The target is a bacterial HicA family toxin from a type II toxin-antitoxin system.

Target sequence: MTKLPRLKGQELIAALRKAGFEVLRVKGSHHFLQHPDGRRTVVPVHRGETIGPGLMGKILSDCEITPEELLKLL

Starting antibody Fv, with heavy (HC) and light (LC) chains each numbered sequentially: VH: QVQLQQSGAELVRPGTSVKVSCKASGYAWTDSFQEWIKQRPGQGLEWIGVIMRFYGITNYNEKFRVKATLTADKSSSTAYMQLSSLTSDDSAVYFCARRNENYWGQGTLVTVSA VL: DIVMTQAAPSVPVTPGESVSISCRSSKSLSKSKKQYPIFWFLQRPGQSPQVLIYRASKRASGVPDRFSGSGSGTAFTLRISRVEAEDVGVYYCMQARFFEDTFGSGTRLEIK

All structures and binding outcomes described here come from computation, not measurement.

Round 1 combines LC R55Y and LC F99V. LC Arg55 forms salt bridges with target Asp37 and Glu64, while LC Phe99 lies against target Leu24, Phe32, Leu33, Gln34 and Arg40. As far as binding goes, the pair is predicted to be highly detrimental. No reliable pose emerges. Lost charge pairing or lost aromatic surface could each be responsible.

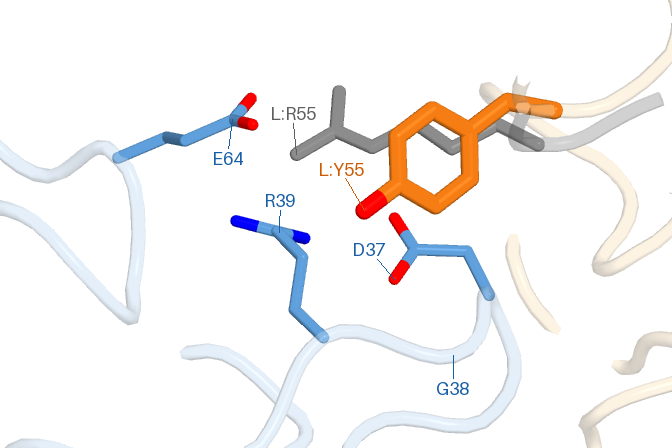
LC R55Y beside target Asp37, Arg39 and Glu64, with the old side chain gray, the new one orange and target residues blue. The close-ups each come from a single predicted structure, whose polar contacts are dashed; a bond that most other predictions lack is treated as absent in the text.

Round 2 makes HC Y55V and LC A96K. HC Tyr55 touches target His30, Pro44 and Leu55, and the LC Ala96 backbone hydrogen-bonds to target Gln34. The computed consequence is that binding worsens sharply. The complex is too uncertain to show which edit is responsible.

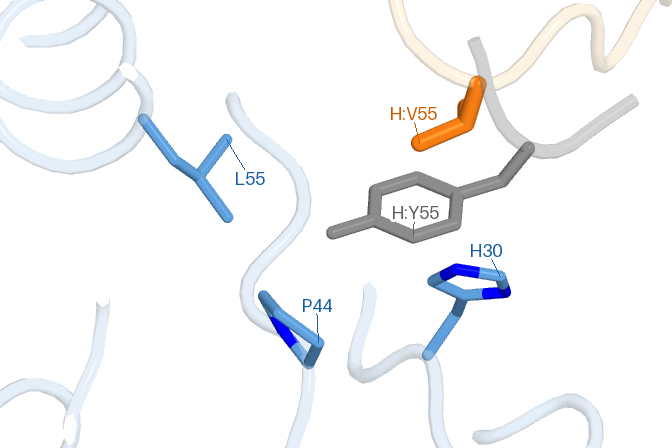
HC Y55V with target His30, Pro44 and Leu55.

Round 3, HC S32T, replaces a serine that hydrogen-bonds to target Asp62. The variant's affinity is estimated to be close to that of the baseline, the best design so far, and the edit is not kept. Threonine loses the bond and only grazes target Lys58, suggesting that this bond is dispensable in the starting design.

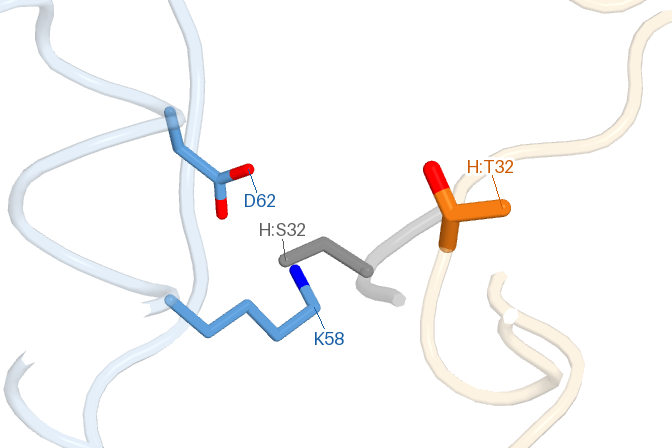
HC S32T with target Lys58 and Asp62.

For round 4, consider HC F33Y, which adds a hydroxyl to a ring resting on target Arg40, Thr41 and Val42. Relative to the baseline, predicted affinity is greatly lowered. The binder cannot be placed with confidence; perhaps the site has no room or partner for the hydroxyl.

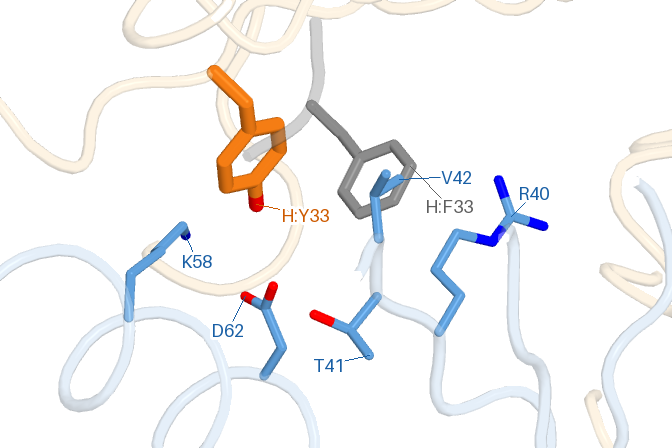
HC F33Y with target Arg40, Thr41 and Val42.

Round 5, HC M52S, shortens a side chain touching target Val42. The edit is expected to make the antibody bind far worse. No dependable structure results, but serine plausibly gives up methionine's packing without offering anything in exchange.

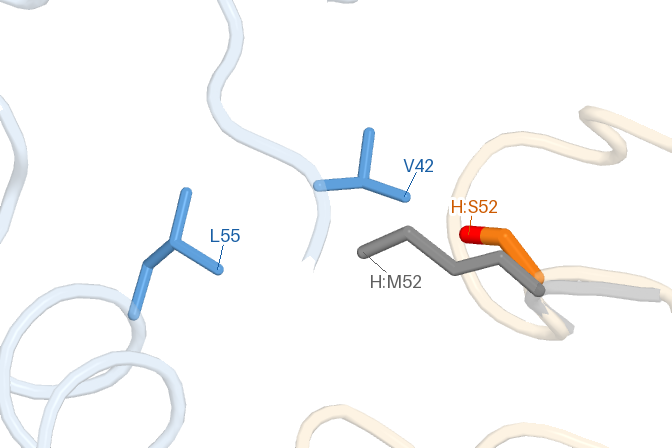
HC M52S, overlaid on the earlier pose, with target Val42 and Leu55.

Round 6 pairs LC P37A with LC A96I. LC Pro37 rests on target Pro36 and Asp37, and LC Ala96 bonds through its backbone to target Gln34. For binding, the pair is predicted to be beneficial, and both edits enter the baseline. LC Ala37 still touches target Pro36, and LC Ile96 keeps the backbone bond. The pose shifts: HC Arg99 now hydrogen-bonds to target Gln34, and both it and HC Asn100 bond to the backbone of target Gly38. This reseating may explain the gain, which cannot be assigned to either edit alone.

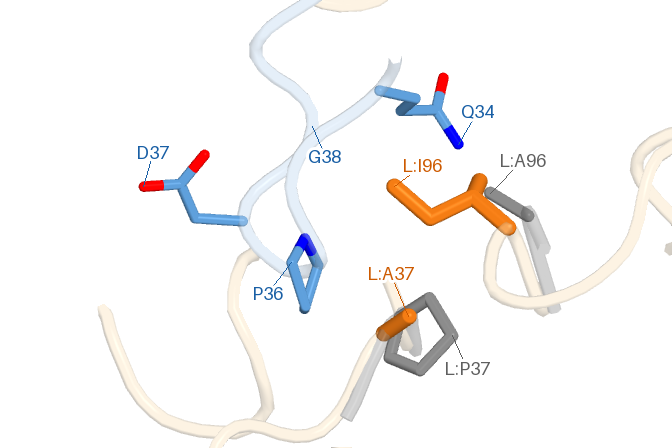
LC A96I and LC P37A with target Gln34, Pro36, Asp37 and Gly38, the old binder overlaid on the new pose.

Round 7, HC N100P, removes the asparagine bonded to the backbone of target Gly38. The modelled result is that binding worsens. Proline sits against target Gly38 and Arg39, but the HC Arg99 bond to that glycine disappears, as do salt bridges to target Glu22 and Asp37. Proline cannot donate a hydrogen bond, and its packing seems a poor substitute.

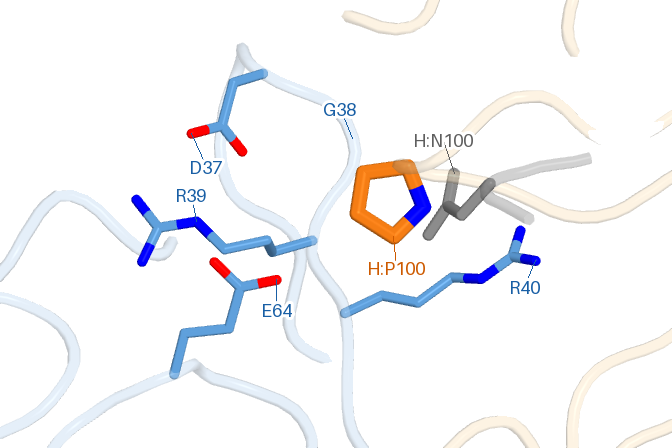
HC N100P with target Asp37, Gly38 and Arg39.

Round 8, HC R99W, replaces an arginine that bonds to target Gln34 and Gly38 but lies near the like charge of target Arg40. The variant's affinity is estimated to be far below the baseline's. Tryptophan merely brushes target Arg40, which pairs with LC Asp101 in a shifted pose. The lost hydrogen bonds apparently outweigh any relief from repulsion.

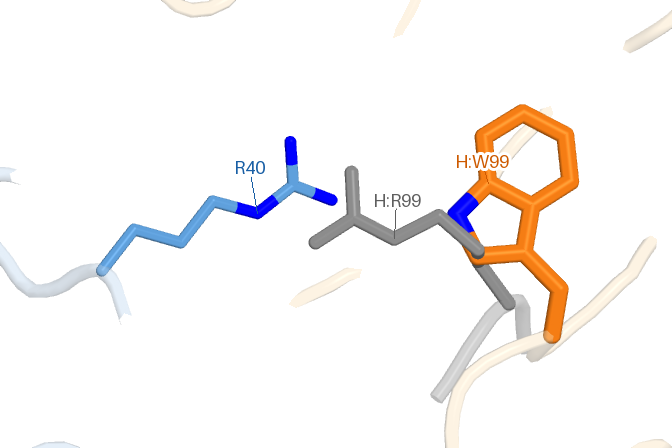
HC R99W with target Arg40, the old binder overlaid on the new pose.

For round 9, consider HC F33Q with LC I96Q. HC Phe33 lies on target Arg40 and Thr41, and the LC Ile96 backbone bonds to target Gln34. Computed affinity falls steeply relative to the baseline, and no trustworthy pose is found. Losing the ring is a plausible cause, though the edits cannot be separated.

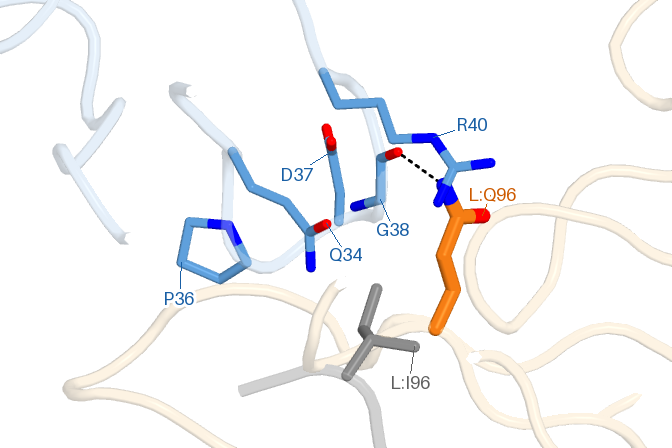
LC I96Q with target Gln34, Pro36 and Arg40.

Round 10, HC M52D, puts a charge where methionine touches target Phe32 and Val42. The edit is predicted to make the antibody bind far better, and it joins the baseline. Aspartate still touches target Val42 and forms a salt bridge with target Lys58, despite the nearby target Asp62. HC Asp31 also pairs with target Arg40, and the HC Ser32 backbone bonds to target Asp62. Since serine fares badly at HC position 52, the benefit probably comes from charge rather than smaller size.

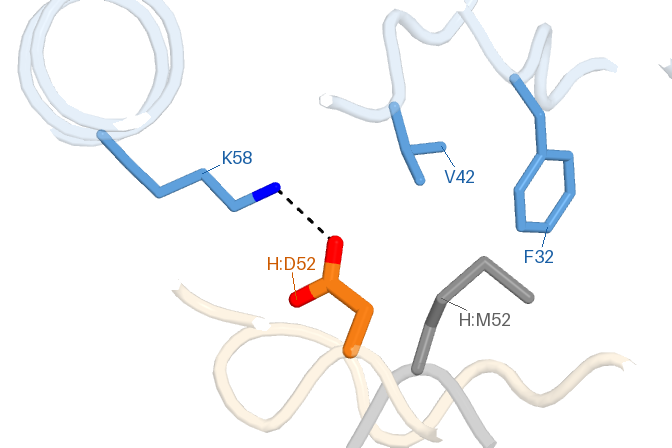
HC M52D with target Phe32, Val42 and Lys58.

Round 11, HC S32R, changes a serine now bonded to target Asp62 through both side chain and backbone. Where binding is concerned, the edit is computed to be strongly detrimental. Arginine trades these bonds for a salt bridge to the same aspartate, and HC Asp31 loses its bridge to target Arg40. The long side chain may disturb the loop's fit.

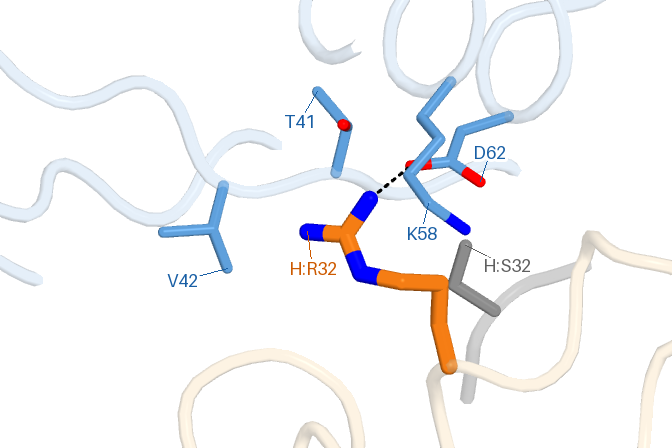
HC S32R with target Lys58 and Asp62.

Round 12 makes HC F33L and LC K33N. HC Phe33 covers target Arg40, Thr41 and Val42, whereas LC Lys33 has no lasting target contact. The predicted consequence is weaker binding. Of the ring's partners, leucine retains only target Arg40, and the asparagine stays unengaged. Reduced packing is the likelier cause, although neither edit is tested alone.

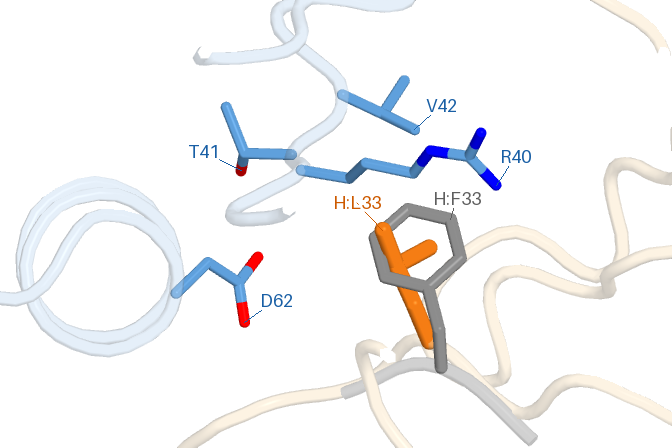
HC F33L with target Arg40, Thr41 and Val42.

Round 13 combines HC S32A and LC F39M, replacing the serine bonded to target Asp62 and a ring touching target Gly38. The variant's affinity is estimated to be lower than the baseline's. Alanine scarcely reaches target Lys58 and Asp62, methionine makes no stable contact, and LC Phe99 loses touch with target Leu24 and Phe32. Either edit could contribute.

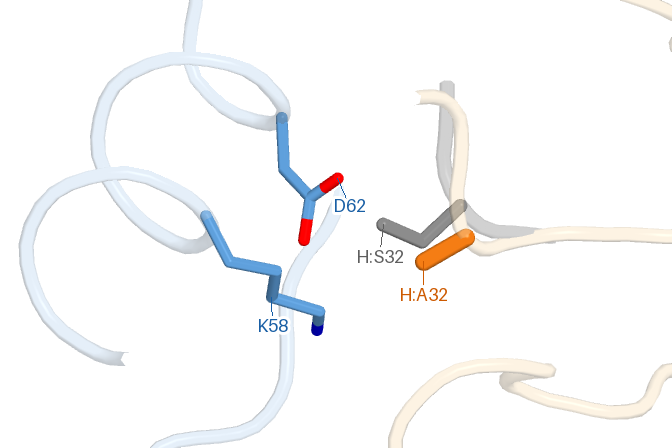
HC S32A with target Lys58 and Asp62.

For round 14, consider LC E100K, which reverses the charge of a residue just within reach of target Arg25. Relative to the baseline, modelled affinity is lowered. Lysine finds no steady partner, the pose shifts, and HC Asp31 and Ser32 lose their bonds to target Arg40 and Asp62, respectively. Repulsion from target Arg25 may unsettle the wider interface.

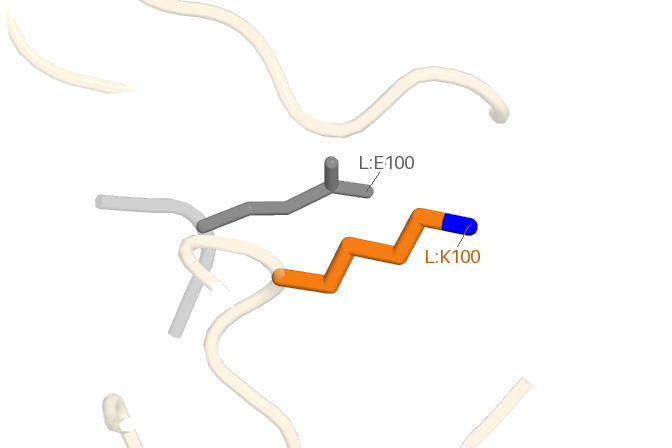
LC E100K, the old binder overlaid on the new pose, with no target residue near enough to draw.

Round 15, HC Y55L, replaces a tyrosine that now rests only on target Leu55. The edit is expected to make the antibody bind better, and it is kept. Leucine holds that contact and adds target Val42, although LC Phe39 parts from target Gly38. Its shape probably suits this nonpolar patch. The shorter valine of round 2 may not reach as well, but its accompanying edit clouds the comparison.

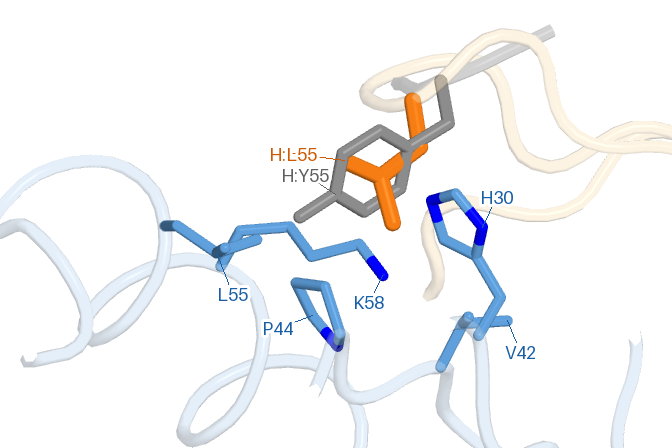
HC Y55L with target His30, Val42 and Leu55.

The best design overall carries HC M52D, HC Y55L, LC P37A and LC A96I. Its interface is modelled with confidence, and it is predicted to bind far better than the start.

Final sequence: VH: QVQLQQSGAELVRPGTSVKVSCKASGYAWTDSFQEWIKQRPGQGLEWIGVIDRFLGITNYNEKFRVKATLTADKSSSTAYMQLSSLTSDDSAVYFCARRNENYWGQGTLVTVSA VL: DIVMTQAAPSVPVTPGESVSISCRSSKSLSKSKKQYAIFWFLQRPGQSPQVLIYRASKRASGVPDRFSGSGSGTAFTLRISRVEAEDVGVYYCMQIRFFEDTFGSGTRLEIK

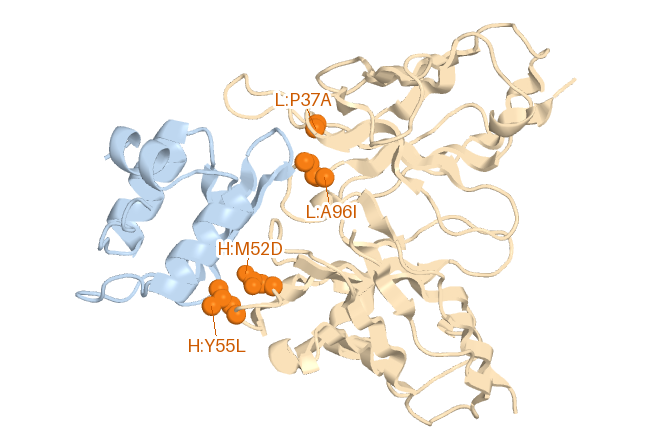
The final complex, with the target pale blue, the binder pale orange and side chains that differ from the start as orange spheres.

Against this target, the predictions favor acidic side chains facing its basic ones: HC Asp52 at target Lys58, HC Asp31 and Glu35 at target Arg40, and LC Glu100 at target Arg25. They also favor closely fitted nonpolar groups, with HC Phe33 over target Arg40 to Val42, HC Leu55 on target Val42 and Leu55, and probably LC Phe99 on target Leu24 and Phe32.

Hydrogen-bond donors are preferred at HC Arg99 and Asn100, which reach the backbone of target Gly38 once LC Ala37 and Ile96 are introduced together. A small hydroxyl-bearing residue suits HC position 32, beside target Asp62. The predictions argue against altering the HC Phe33 ring, shortening HC residue 52 without supplying a negative charge, replacing those donors with tryptophan or proline, and placing long basic side chains at HC position 32 or LC position 100.